Editing a nanobody against a streptococcal DUF2187 protein

The target is a DUF2187 domain-containing protein from Streptococcus.

Target sequence: MNLTIKAGDYVKVLRNGEFHNIVQVKRIYGSVIETTHGIYNADTLASRINKTCIISGVVTWEDFHG

Starting nanobody, numbered sequentially along the chain: QVQLVESGGGMVQPGGSLRLSCAASGFTLKPLGSSWVRRAPGKGPEWVSTISYSGGDIYYADSVKGRFTISRDNAKNTLYLQMNSLKPEDTALYYCARMEYDEEEGTVHIYWGQGTQVTVSS

Co-folded model of the target and the binder:
């Protein structure tokens, strides 16, 4: 089962394991994911500034509608 | 072909331990980190833990901190989850996920295994 994260995608962000918000990916280069609300490390999916905020890309919209 | 195969699930009593493994093959792009995600009966997916490719950055959901340990062996291309002090609430199908970066497309690819069942009951 394959999933990609690319510019334009909407992704769910968890804060301390609980739903926080949904953000749109603006661009990705290397391990940097820039979103409408924060910069995330693709290697860990964690926010560069607030490590308690994690993209639940591994538990995305596919897992909710699927 | 990219493949992820989870193993090590089973039935244990509360307080018991299990070690999950996830063997990866066929990955050819820039390696990124890996995660464990679980899906309990009647519930949506729940993120459990993430480890960076180097192993230098590790994160856990609050519900498993202190009980679960994520690790990886890059020489064997294998991800692990050591689960101790297991509770009935940990009962779920456990999936591993692995990411890689496609420089030509500018995309992060996420691959999933089929999962391994963990059941914690008396």
């Amino acid at each position: 089962m394959n999933l990609t994260i690319k510019a334009g995608d909407y992704v769910k962000v968890l804060r301390n394991g609980e739903f926080h918000n949904i953000v749109q990916v603006k661009r990705i280069y290397g391990s940097v994911i820039e979103t409408t609300h924060g910069i995330y490390n693709a290697d860990t999916l964690a926010s560069r500034i607030n490590k308690t905020c994690i993209i639940s890309g591994v538990v995305t919209w596919e897992d909710f509608h699927g | 072909q990219v493949q992820l195969v989870e193993s090590g699930g089973g039935m244990v009593q509360p307080g018991g331990s299990l070690r999950l493994s996830c063997a990866a093959s066929g990955f050819t792009l820039k390696p990124l980190g890996s995660s464990w995600v679980r899906r309990a009966p009647g519930k949506g997916p729940e993120w459990v833990s993430t480890i960076s490719y180097s192993g230098g950055d590790i994160y856990y959901a609050d519900s498993v901190k202190g009980r679960f340990t994520i690790s990886r062996d890059n020489a064997k291309n294998t991800l692990y989850l050591q689960m101790n002090s297991l509770k009935p609430e940990d009962t779920a199908l456990y999936y591993c996920a692995r990411m890689e970066y496609d420089e030509e497309e500018g995309t992060v690819h996420i691959y999933w295994g089929q999962g391994t069942q963990v059941t914690v009951s008396s």

All structures and outcomes here are computed predictions, and no binding was measured.

The first variant changes Y to G at position 53, in the binder's CDR2, and scores below the parent sequence, which is the starting design. Y53 hydrogen bonds through its backbone to target D43. Glycine could make the same bond, yet the variant has no reliable placement on the target, so this contact does not explain the result.

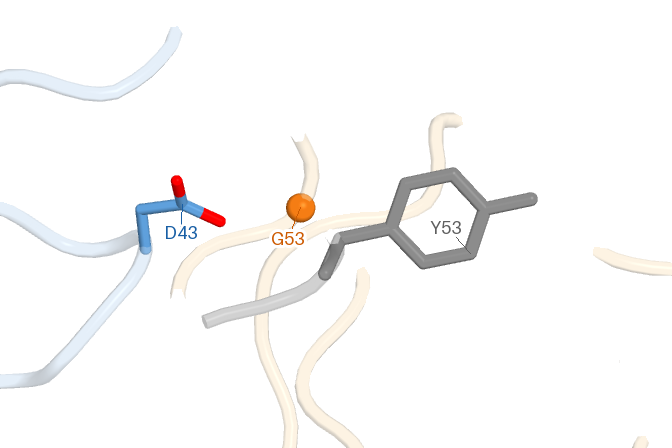
Y to G at position 53 is shown beside target D43, with the old side chain gray, the new one orange and the target blue. Each close-up shows one of several predicted models, with close polar atoms joined by dashes; the text goes by what most predictions agree on, which may be fewer bonds.

V to T at position 108, in CDR3, also scores below the parent sequence. V108 forms a backbone hydrogen bond with target I5 and rests against target I28. Threonine has a similar shape but brings a hydroxyl, which may be unwelcome among these nonpolar side chains. Its own contacts are uncertain.

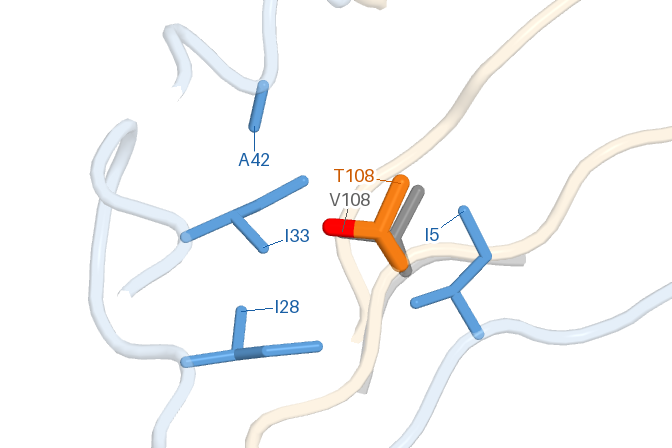
V to T at position 108 is shown with target I5, I28, I33 and A42.

With L to I at position 32, in CDR1, the design scores below the parent sequence. L32 lies against target A42 and D43, whereas the variant finds no clear binding arrangement. Isoleucine branches closer to the backbone and may crowd this spot.

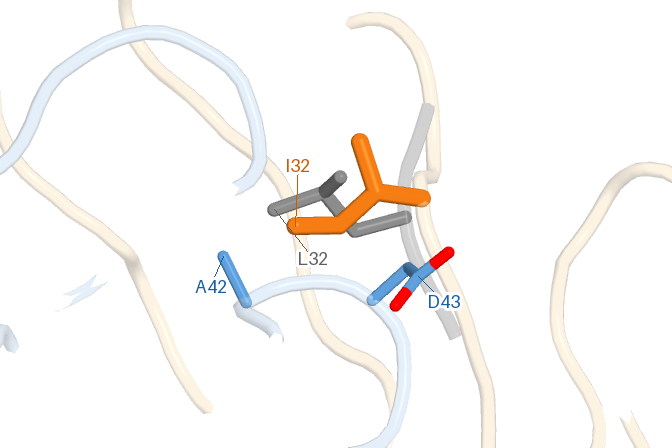
L to I at position 32 appears beside target A42 and D43.

Changing S to I at position 52, in CDR2, gives a variant that scores below the parent sequence. S52 only grazes target D43 and T44. The new contacts are unresolved, but a larger, nonpolar group plausibly fits poorly beside these polar residues.

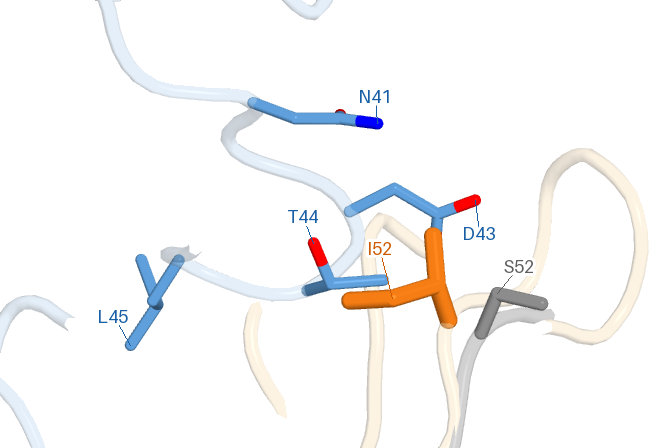
S to I at position 52 is overlaid on the parent sequence's pose, near target N41, D43, T44 and L45.

S to N at position 52 likewise scores below the parent sequence. The light contact with target D43 and T44 gives way to an uncertain complex. Since asparagine is polar, size may matter here as well as polarity.

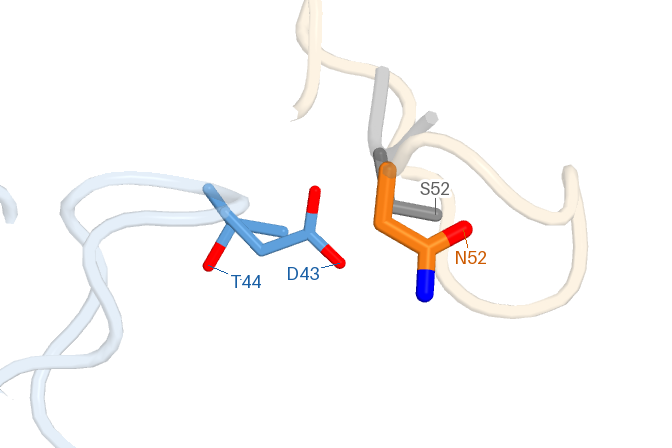
S to N at position 52 is drawn with target D43 and T44.

The variant with S to N at position 35, in CDR1, scores below the parent sequence. S35 has no consistent contact with the target, and N35 cannot be placed reliably, so the contacts offer no explanation.

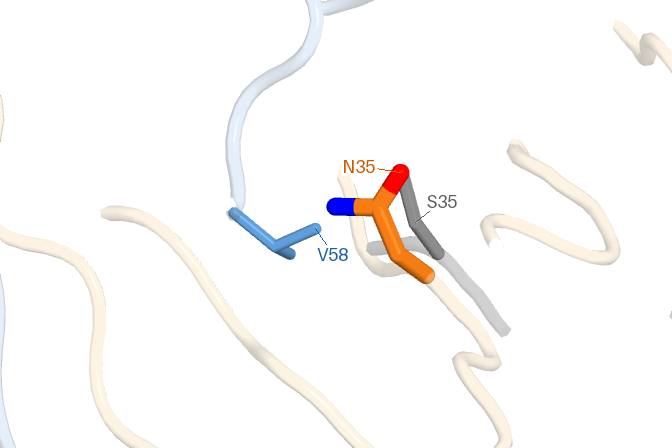
S to N at position 35 is shown with target V58.

Together, M to I at position 99 and I to L at position 110 score below the parent sequence. In CDR3, M99 touches target L45, while I110 pairs its backbone with target L3 and sits against I5 and G57. Both edits keep a nonpolar side chain, yet the binding arrangement becomes unclear. This suggests that shape matters, though neither edit can be singled out.

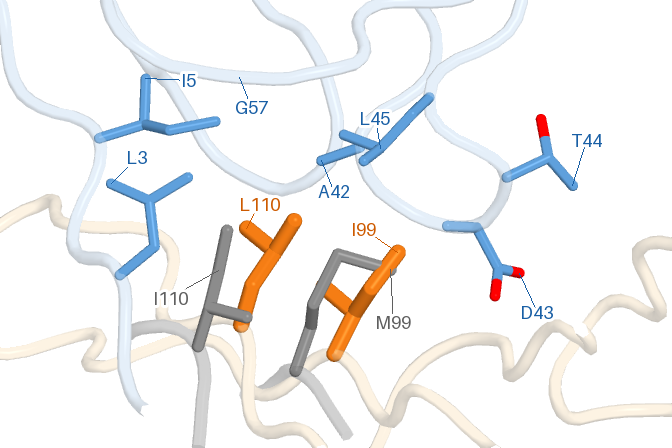
M to I at position 99 and I to L at position 110 appear with target residues including L3, I5, L45 and G57.

Y to Q at position 59, in CDR2, scores below the parent sequence. Y59 spreads across target T44, A46, K51 and I54. The narrower, flexible glutamine probably cannot cover that surface as the ring does, although its contacts are not resolved.

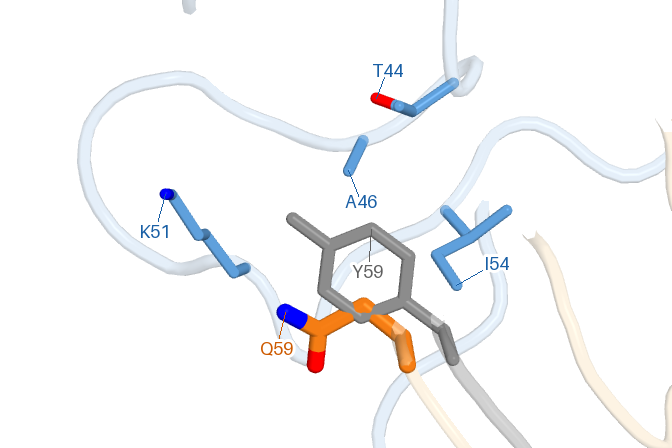
Y to Q at position 59 is shown with target T44, A46, K51 and I54.

A variant combining L to Y at position 32 with V to E at position 108 scores below the parent sequence. Before the edits, L32 meets target A42 and D43, and V108 meets target I5 and I28. Afterward, no dependable complex emerges. A bulky ring at the first site or a charge among the isoleucines at the second could be responsible.

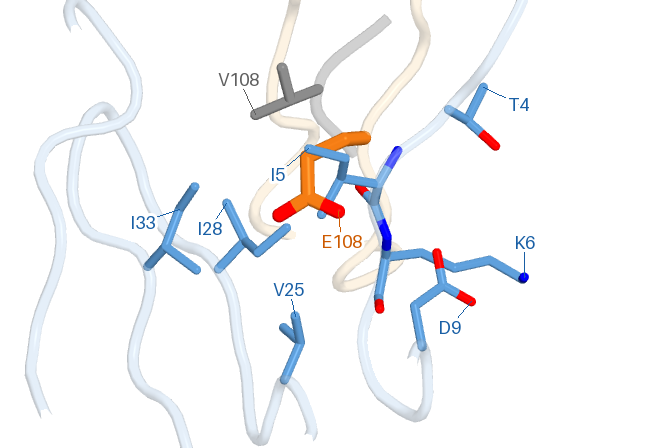
V to E at position 108 is overlaid on the parent sequence's pose, among target residues including I5, K6, I28 and I33.

With S to K at position 52, the design scores below the parent sequence. Lysine might seem a good partner for target D43, which serine only brushes, but no trustworthy placement supports a salt bridge. Nonpolar, neutral polar and charged replacements have all lost ground, which suggests limited room.

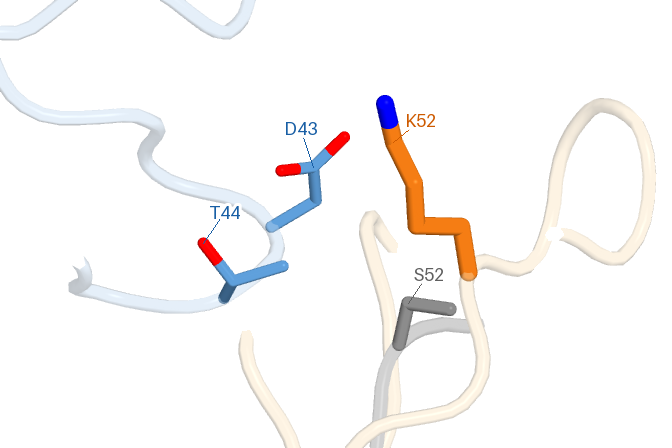
S to K at position 52 appears beside target D43 and T44.

Y to W at position 59 scores below the parent sequence. Tyrosine's contacts with target T44, A46, K51 and I54 have no reliable counterpart in the variant. Taken with the glutamine result, this suggests that the patch suits tyrosine's particular size and shape, and that an aromatic ring alone is not enough.

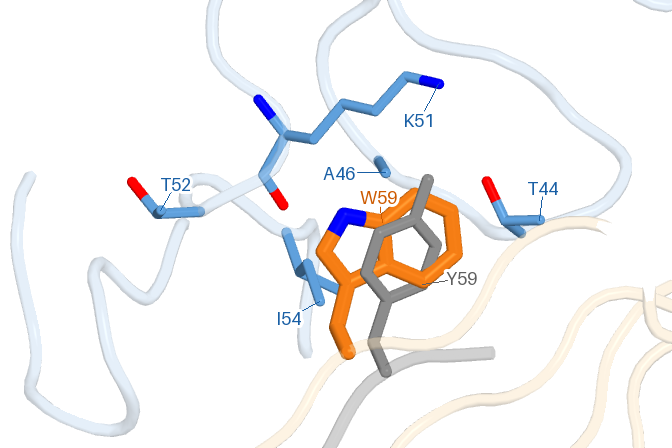
Y to W at position 59 is drawn with target T44, A46, K51, T52 and I54.

Changing I to P at position 110 leaves the design scoring below the parent sequence. I110 shares a backbone hydrogen bond with target L3, within a stretch where binder and target run alongside each other like paired strands. Proline has no amide hydrogen and constrains the backbone, so it may disrupt that pairing. The variant's placement is uncertain, and the starting design remains the parent sequence.

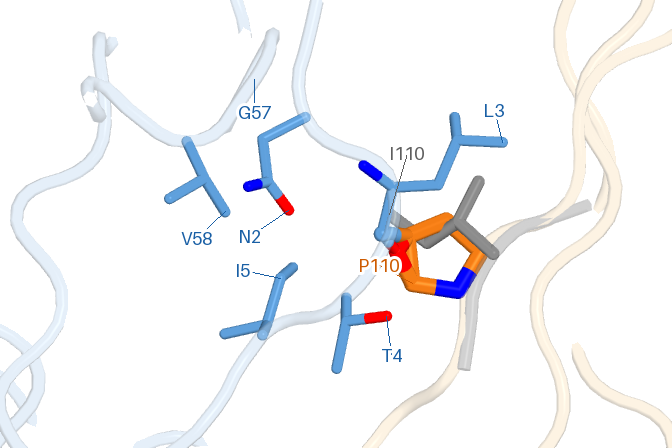
I to P at position 110 is shown with target N2 through I5, G57 and V58.

H to T at position 109, in CDR3, scores above the parent sequence. Histidine simply leans on target T4, while threonine hydrogen bonds to T4 and touches target N2. Nearby, binder T107 gains contact with target T4, and binder W112 with target N2. Threonine favors extended backbones and offers a hydroxyl to the polar face of this target strand, which may explain the gain. The edit is carried forward.

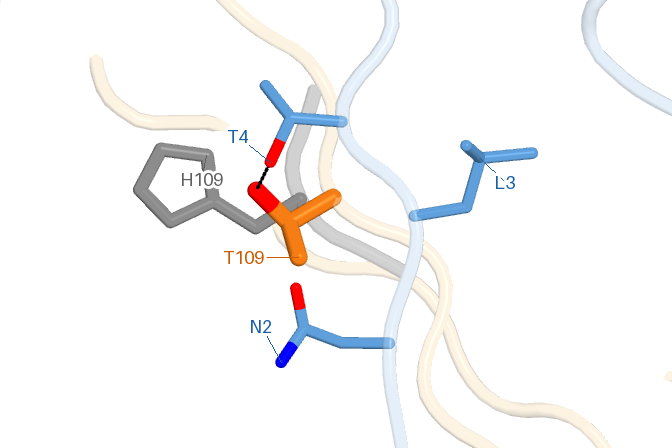
H to T at position 109 appears with target N2, L3 and T4.

V to F at position 108 scores far below the new parent sequence. Valine's backbone bond to target I5 and contact with target I28 give way to a poorly defined complex. The ring is probably too large. Along with the threonine result, this points to a site for a compact, nonpolar side chain.

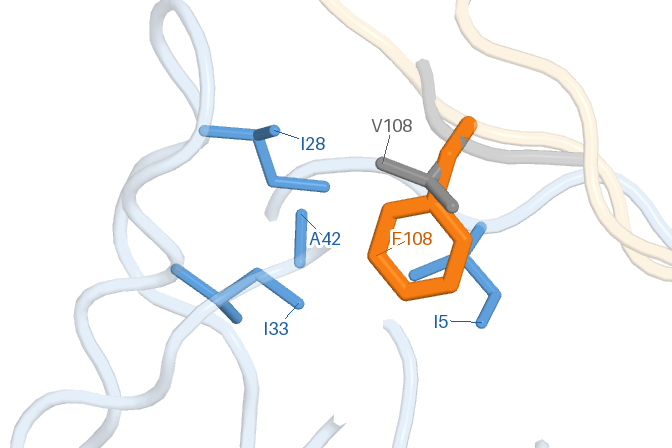
V to F at position 108 is drawn among target I5, I28, I33 and A42.

With L to S at position 32, the design scores far above the parent sequence. Leucine lies against target A42 and D43, whereas serine only skims D43. Meanwhile, binder Y101 gains contact with target S31 and A42 and a hydrogen bond to the S31 backbone. It stops resting against target G30, and binder T107 loses contact with target K6. A smaller residue may free room for Y101 to settle against A42, which isoleucine and tyrosine would not do. A residue that touches the target can thus still be worth shrinking, and this edit is kept.

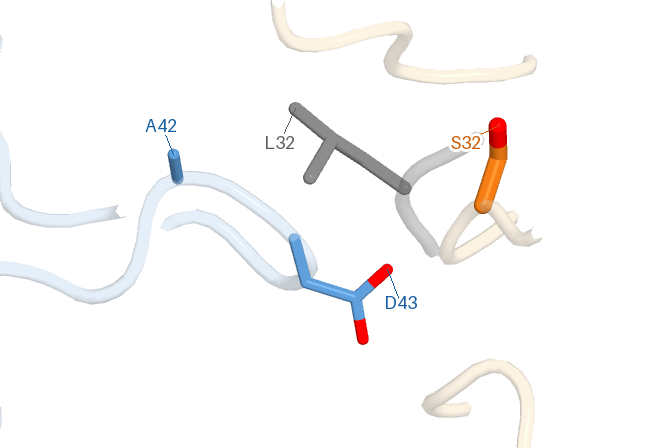
L to S at position 32 is shown beside target A42 and D43.

Pairing L to G at position 29 with Y to G at position 53 gives a variant that scores above the parent sequence. Position 29, in CDR1, has no stable target contact before or after. G53 keeps the backbone hydrogen bond to target D43, while binder G33 loses its bond to the D43 backbone. These contacts do not explain the gain. The position 53 edit alone scored below the starting design, so its effect may depend on G29 or the edits already kept, or G29 may outweigh it. Both edits are carried forward.

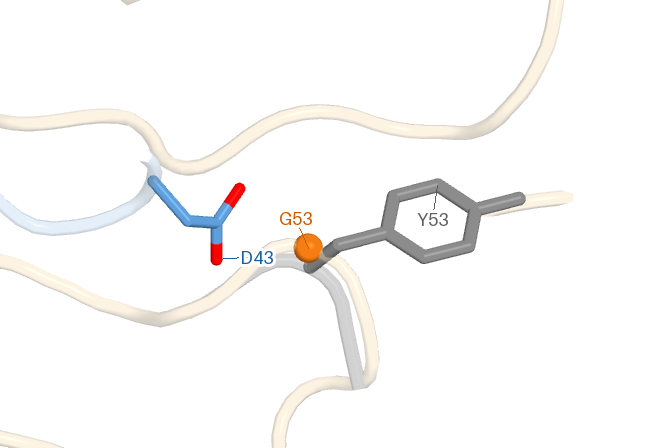
Y to G at position 53 is drawn with target D43.

The best design carries L to G at position 29, L to S at position 32, Y to G at position 53 and H to T at position 109. It scores far above the starting design, and its interface is predicted with confidence.

Final sequence: QVQLVESGGGMVQPGGSLRLSCAASGFTGKPSGSSWVRRAPGKGPEWVSTISGSGGDIYYADSVKGRFTISRDNAKNTLYLQMNSLKPEDTALYYCARMEYDEEEGTVTIYWGQGTQVTVSS

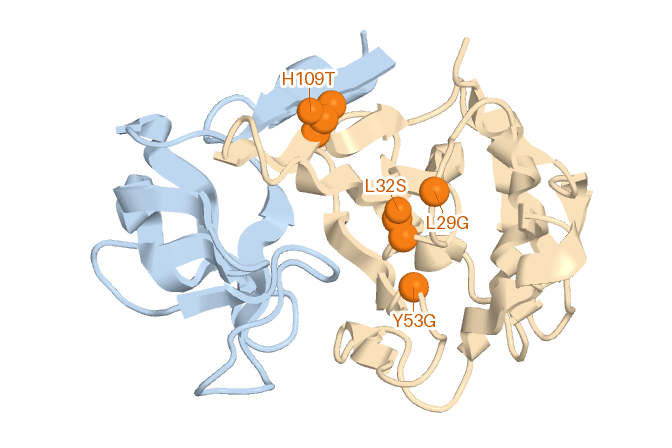
The whole final complex shows the target in pale blue and the binder in pale orange, with side chains that differ from the start as orange spheres.

The predictions favor a binder that pairs with the target's N-terminal strand, with backbone hydrogen bonds from binder V108, I110 and W112 to target I5, L3 and M1, respectively. Along this stretch, they favor a compact, nonpolar valine at 108, facing target I28, I33 and A42, and a threonine at 109 that hydrogen bonds to target T4. Polar or bulky residues at 108 and proline at 110 are best avoided.

Around target A42 to A46, the predictions favor small residues at binder positions 32 and 52, with serine preferred at both, and tyrosine over glutamine or tryptophan at 59. The backbones of binder G33 and G53 hydrogen bond to target D43, binder M99 covers target D43 to L45, and binder Y101 bonds to the backbone of target G30 and S31. The binder's framework adds nonpolar contact, with V37 and P45 against target W61 and W47 against target L14 and I54, though these positions were not varied. Overall, the predictions favor preserving the strand pairing, keeping the tyrosines at 59 and 101, and avoiding added bulk beside target D43.